Interviewer: What is the target?

Designer: An anti-sigma factor antagonist from Xanthobacter, possibly just one domain of it.

Interviewer: The target sequence is: MKIEKKSLGPDLVLVVLDGRLDIGGAAQVEPEFKAACAEAQVLLVDLSGTPFMASIGIRLLLAGAKGLHRKGGVMRLFACDPQVEKVLRATGVDQLVSIYGTRDEALAVAGVSPASPTAT

The starting design, a 92-residue minibinder, is: MSRREYVTENIYEGSEIVKELIEEEDDDDDDGDDLLEDILLILVADLITFYENMPDLAEELSDNFEEIVEESSKNKNYKKLLELYKKVLKLI

Structure prediction before any mutation:
Amino acid sequence: MKIEKKSLGPDLVLVVLDGRLDIGGAAQVEPEFKAACAEAQVLLVDLSGTPFMASIGIRLLLAGAKGLHRKGGVMRLFACDPQVEKVLRATGVDQLVSIYGTRDEALAVAGVSPASPTAT
Amino acid sequence: MSRREYVTENIYEGSEIVKELIEEEDDDDDDGDDLLEDILLILVADLITFYENMPDLAEELSDNFEEIVEESSKNKNYKKLLELYKKVLKLI
């Protein structure tokens, strides 16, 4: 299980997860994932390389999303495996975390901060 | 390791977490509602994962396994979900 963190702009962080987000995978990425959540106001999570997500992995995502929400931020997932998406929706995680088909779709929405200035 | 085997392993790991969360019941803590939410999340996630990856075994337990899980999740029927979860653990 690998994690890659990239800053895409002020308070906009991309996290790329590659591998299974199971008990072992979640433990491997948790420190860096939590750090990314702490740094971001908008966190994008690329799940294209994550074919499986166990309940512990979903708990990690939800914990991060709740932390973001408490500071007025958001988490957005994209490129989700169909089975992973089904589980996320069945658990109700999609009520707090928006799921998009592509990076471009997630970016199109994520470019706006809650306090976005009026265009000059 | 096959997908069924590693799904089974992760469900067993989830069951240990559920047991621990149930033992941590505390009415004086704001986390009381969060603990129930965590338990429900694990139960639903593991039961749907089980159905999706081992539908033959899920059908042995119930002809409408997925419907039971989805309805119980919507209604937050912890007792029904845990009952079914225990049956899954005995089967796998």

Where do they meet?

Designer: At a mostly helical patch of the target, where F52, I56, I58 and V87 offer nonpolar surface among charged residues such as D22, R59, K66 and K86. The binder faces it mainly with helices 1 and 2. All structures and effects on binding here are computed, not measured.

Interviewer: What does D46E/E66M do, in binder helices 2 and 4?

Designer: It underperforms the starting design badly in silico. Originally, D46 hydrogen-bonds to target S55, and E66 forms a salt bridge with target K86. Glutamate lengthens one side chain and methionine removes the other's charge. The model can no longer place the binder reliably, and either replacement could be responsible.

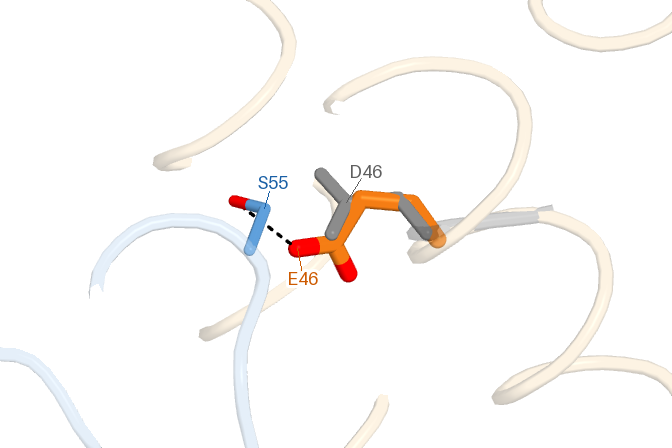
D46E beside target S55, with the old side chain gray, the new one orange and target residues blue. Only one of the repeated predictions is pictured each time, with dashes for its possible hydrogen bonds; a bond that most other predictions lack is treated as absent in the text.

Interviewer: And L41V/D46Y, both in helix 2?

Designer: That design is far less likely to bind, by the model. L41 normally rests against target I58, R59 and T91. Valine shortens it, while tyrosine puts a bulky ring where aspartate bonds to S55. No dependable arrangement emerges, so the new contacts are unknown.

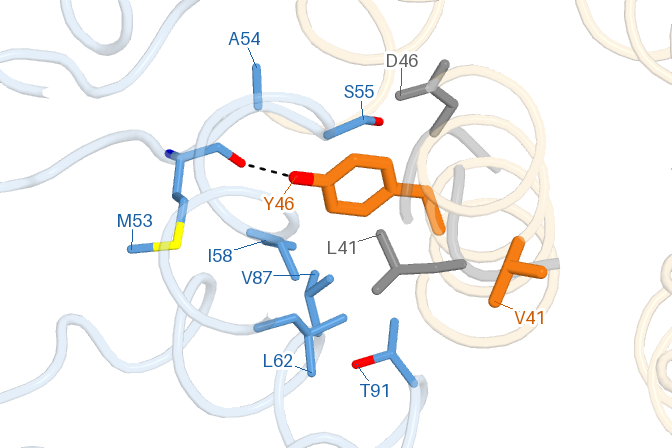
L41V/D46Y with target residues including S55, I58, L62 and T91.

Interviewer: How about L41Y/I48R, along the same helix?

Designer: It underperforms in silico. Y41 keeps target I58 and R59 but trades T91 for L62. I48 lies against target V87 and A90, whereas R48 only grazes A90 and T91. The binder shifts, gaining contacts near its N-terminus while V7 leaves target F52 and V44 leaves A90. A charged side chain may suit that nonpolar patch poorly, though the larger ring could also contribute.

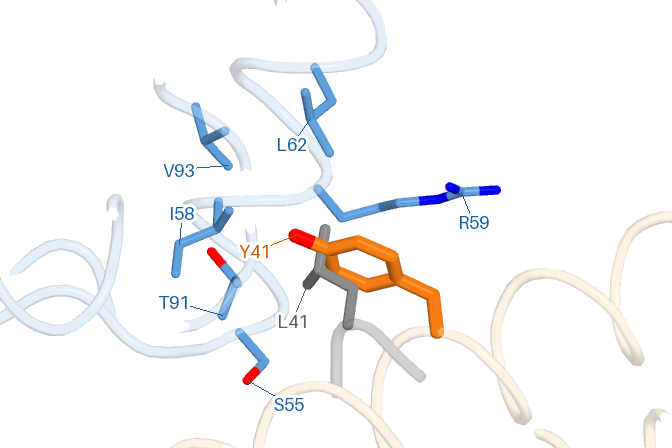
L41Y among target residues including I58, R59, L62 and T91.

Interviewer: What about G14A/E52Q, in helices 1 and 2?

Designer: It outperforms the start by a wide margin in silico and becomes the running best. G14 hardly reaches target S55, but alanine's methyl group meets I56, as binder I17 now does too. Alanine also generally stabilizes helices relative to glycine. Q52 gives up glutamate's salt bridge with target K86 to lie against Q83 and hydrogen-bond to its backbone, while binder E70 pairs with K86. Either replacement, or both, could explain the gain.

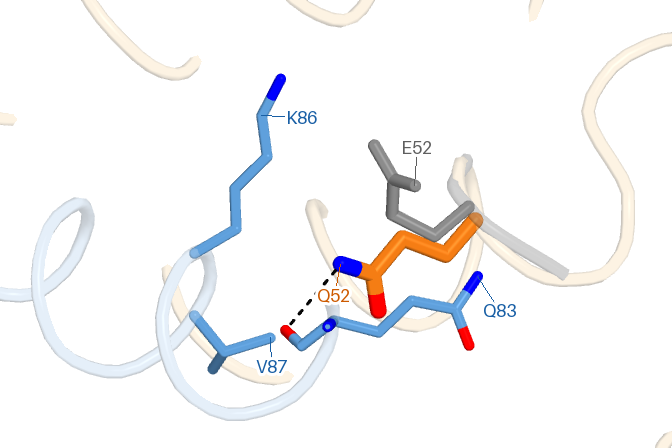
E52Q near target Q83, K86 and V87.

Interviewer: What happens with R3D/Y6I, early in helix 1?

Designer: The pair is predicted to be harmful. R3 hydrogen-bonds to target Q83, while the shorter, oppositely charged aspartate finds no lasting partner. I6 still touches target R20 and F52, though it may cover them less well than a flat ring. The two effects can't be separated.

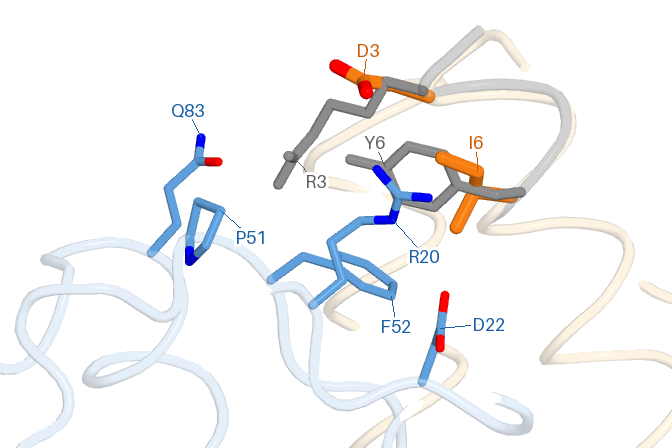
R3D/Y6I with target residues including R20, F52 and Q83.

Interviewer: And N10Q alone, further along that helix?

Designer: By the model it is more likely to bind, so it is carried forward. Both amides touch target D22 and hydrogen-bond to the backbone of I23, but the longer glutamine contacts F52 in place of A54. Binder Y6 now also touches and hydrogen-bonds to D22. That closer fit seems to outweigh the loss of R3's bond to Q83 and I42's contact with R59.

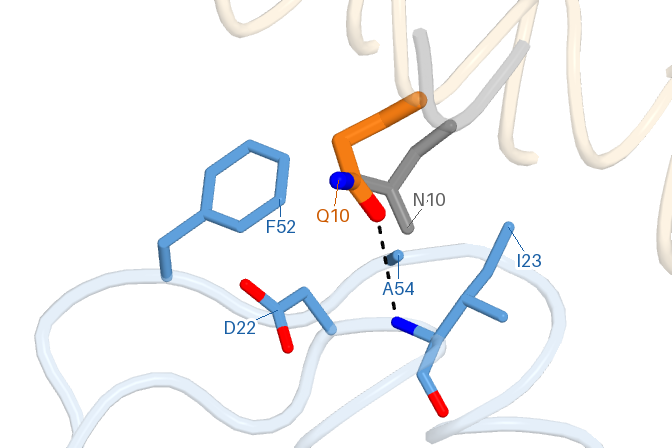
N10Q with target D22, I23, F52 and A54.

Interviewer: What does R3F do near the N-terminus?

Designer: It is predicted to be very harmful. R3 has no persistent partner in the running best, and phenylalanine reaches target F52. But despite some added contacts from binder L41 and I42, I17 loses target I56 and D46 loses its bond to S55. I infer that accommodating the ring disturbs more valuable interactions elsewhere.

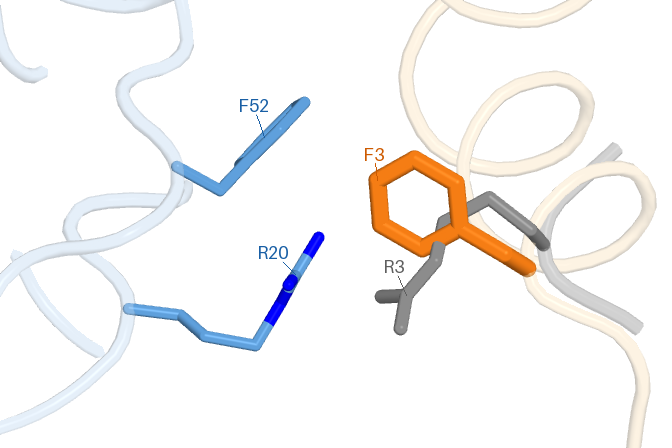
R3F near target R20 and F52.

Interviewer: How does I42V/D46A fare in helix 2?

Designer: It underperforms heavily in silico. I42 touches target S55 and I56, but the smaller valine keeps only S55, and alanine cannot make aspartate's hydrogen bond. Binder Y6 and Q10 also lose contacts around target D22 and I23. Every replacement of D46 so far accompanies a large predicted drop, suggesting that its short, polar side chain suits S55, although none comes alone.

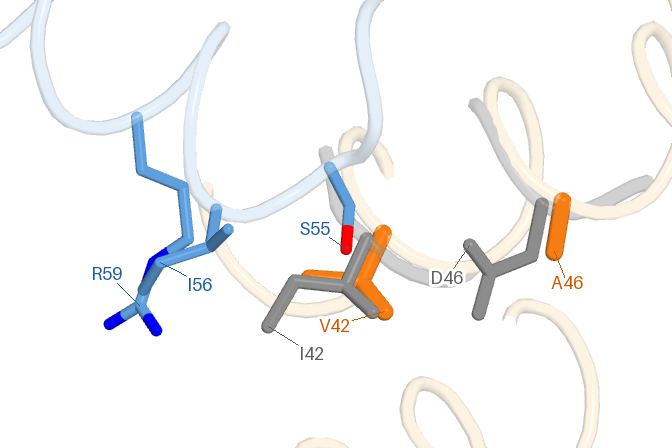
I42V/D46A facing target S55, I56 and R59.

Interviewer: And Y6F/K74R, in helices 1 and 4?

Designer: Predicted to be harmless, with no real gain, so the running best stands. F6 retains tyrosine's contacts with target R20, D22 and F52, losing the hydroxyl's bond to D22. Neither lysine nor arginine at 74 engages the target consistently. The hydroxyl therefore looks dispensable here.

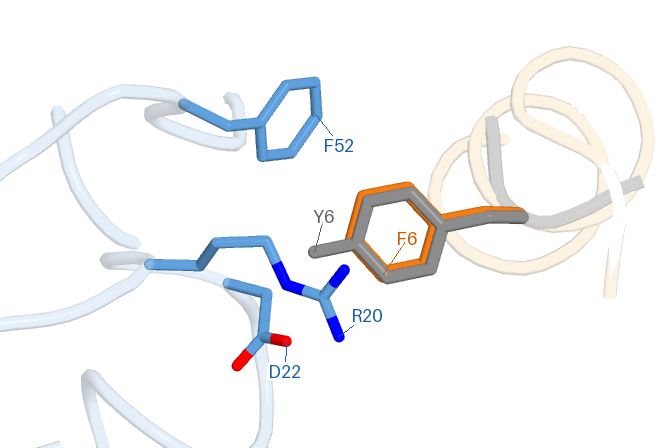
Y6F against target R20, D22 and F52.

Interviewer: What about E25Y/I42L, in helices 1 and 2?

Designer: This design outperforms the running best in silico and takes its place. L42 keeps isoleucine's contacts with target S55 and I56 and adds R59. Leucine branches further from the backbone, which may help it reach the arginine. Position 25 has no stable target contact with either residue, but an indirect contribution remains possible.

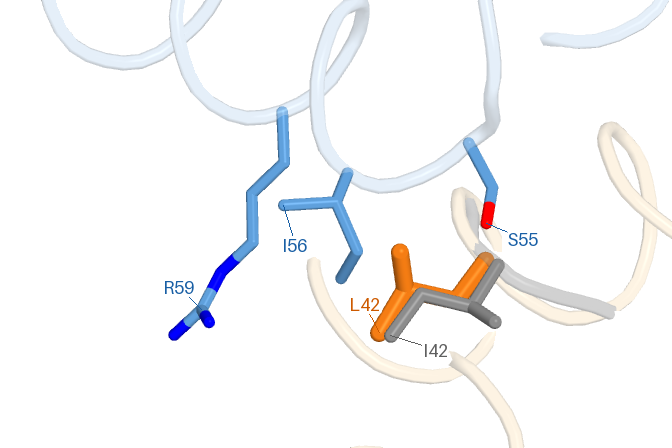
I42L with target S55, I56 and R59.

Interviewer: What comes of V7G/I17V in helix 1?

Designer: The design is much less likely to bind, by the model. V7 ordinarily meets target F52, and I17 meets I56. Both replacements remove nonpolar surface, and glycine may also loosen the helix. The binder's placement becomes too uncertain to say which matters more.

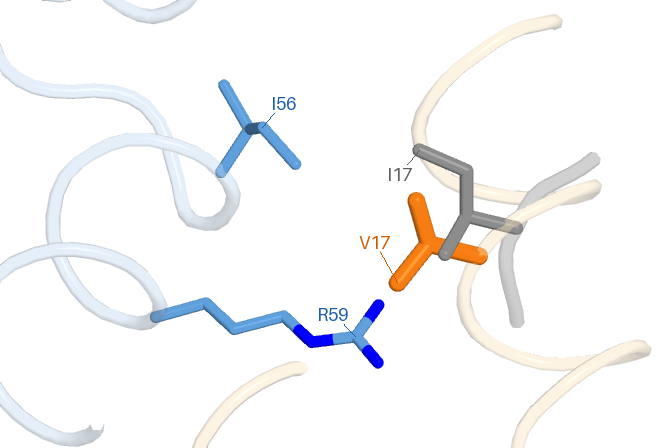
I17V near target I56 and R59.

Interviewer: And Y6F/Q10M, a helical turn apart?

Designer: That combination is predicted to be harmful. F6 again keeps the ring contacts without the bond to target D22. M10 touches D22 and F52 but cannot reproduce glutamine's bond to the I23 backbone, and binder L41 loses target L62. Since Y6F is tolerated earlier, suspicion falls on Q10M, though losing both polar groups together may be what matters.

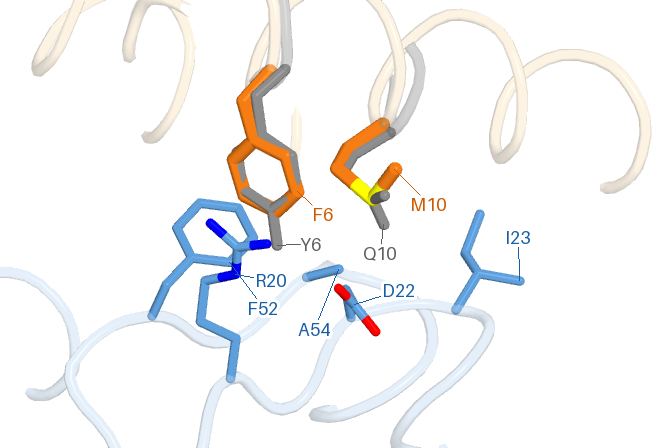
Y6F/Q10M with target residues including R20, D22, I23 and F52.

Interviewer: What does L41V do by itself?

Designer: It performs about level with the running best in silico and isn't kept. Leucine spans target I58, R59, L62 and T91, while valine touches T91 and V93. Binder D38 gains a salt bridge with target K66, which may compensate. This tolerance points to D46Y as the likelier problem in L41V/D46Y, although the surrounding sequence now differs.

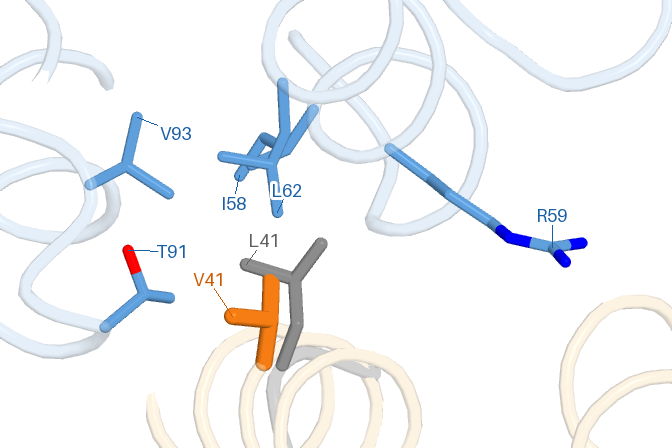
L41V among target I58, R59, L62, T91 and V93.

Interviewer: And L41V/A45G, neighbors on one face of helix 2?

Designer: About as likely to bind as the running best, by the model, so neither is adopted. V41 holds on to target I58 and T91, and D38 again pairs with K66. A45 sits against target S55, whereas glycine only brushes it and nearby residues. This stretch apparently tolerates smaller side chains.

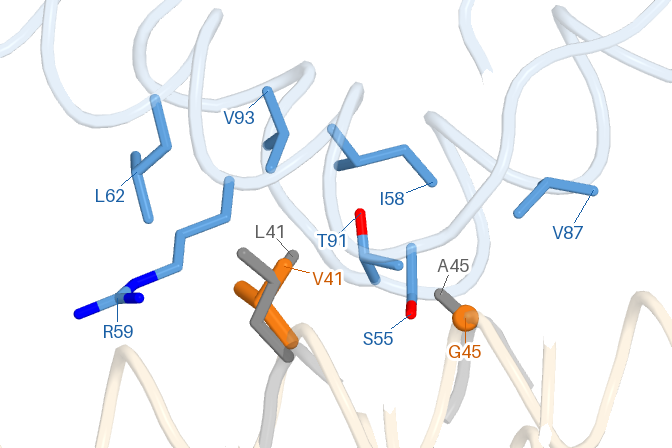
L41V/A45G with target residues including S55, I58, V87 and T91.

Interviewer: What about E37D, earlier in helix 2?

Designer: It is predicted to be harmless, and the running best stays. Glutamate forms a salt bridge with target K66, which the shorter aspartate doesn't maintain. That bridge seems to contribute little, as is common for exposed charge pairs.

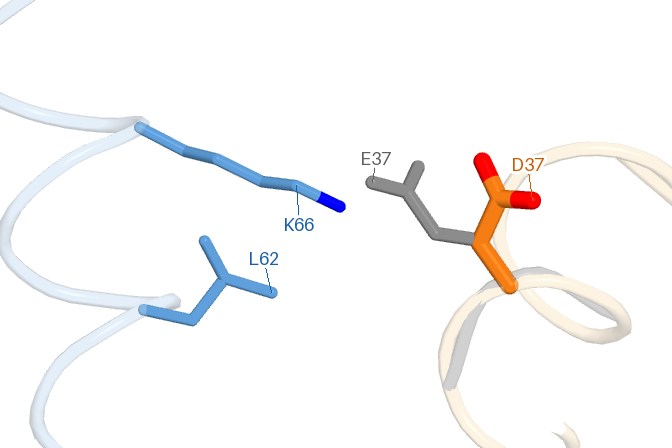
E37D near target L62 and K66.

Interviewer: And E37Q?

Designer: It neither outperforms nor underperforms in silico, and isn't retained. The neutral glutamine swaps the salt bridge for a hydrogen bond to target K66 and touches L62, while binder D34 pairs with K66. Together with E37D, this suggests that the original bridge is optional.

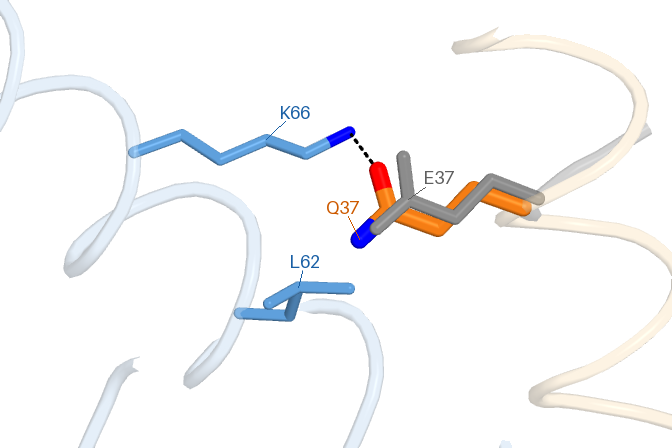
E37Q beside target L62 and K66.

Interviewer: Which design is best overall?

Designer: The one carrying N10Q/G14A/E25Y/I42L/E52Q. By the model, it is far more likely to bind than the start, and its interface is predicted with confidence.

Its sequence is: MSRREYVTEQIYEASEIVKELIEEYDDDDDDGDDLLEDILLLLVADLITFYQNMPDLAEELSDNFEEIVEESSKNKNYKKLLELYKKVLKLI

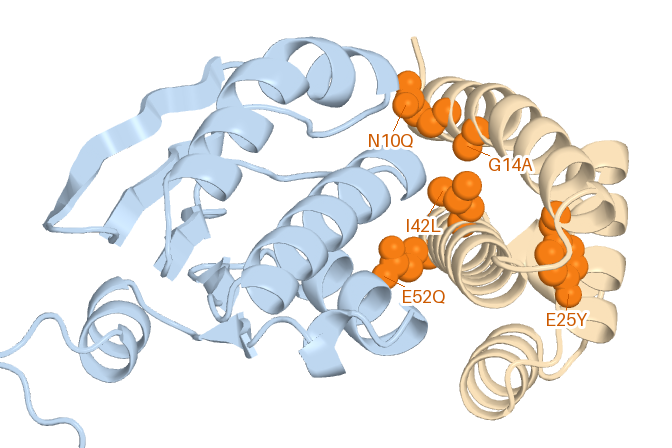
The final complex, with the target pale blue, the binder pale orange and side chains that differ from the start as orange spheres.

Interviewer: So what does this target want from a binder?

Designer: The predictions favor nonpolar coverage of target F52 and I56, supported by well-placed hydrogen bonds. In binder helix 1, that means an aromatic ring at 6, valine at 7, alanine at 14 and isoleucine at 17, with glutamine at 10 reaching the target's I23 backbone. In helix 2, they favor leucine at 42, aspartate at 46 for target S55, nonpolar V44 and I48 over the patch around A90, and glutamine at 52 for the Q83 backbone. Most of these preferences are inferred from paired replacements or contacts alone.

Binder position 41 accepts leucine or valine, 45 can be alanine or glycine, and 37 needs no salt bridge. The predictions argue against phenylalanine at 3 and, less directly, against replacing D46, putting arginine at 48, losing the amide at 10 or trimming 7 and 17 together.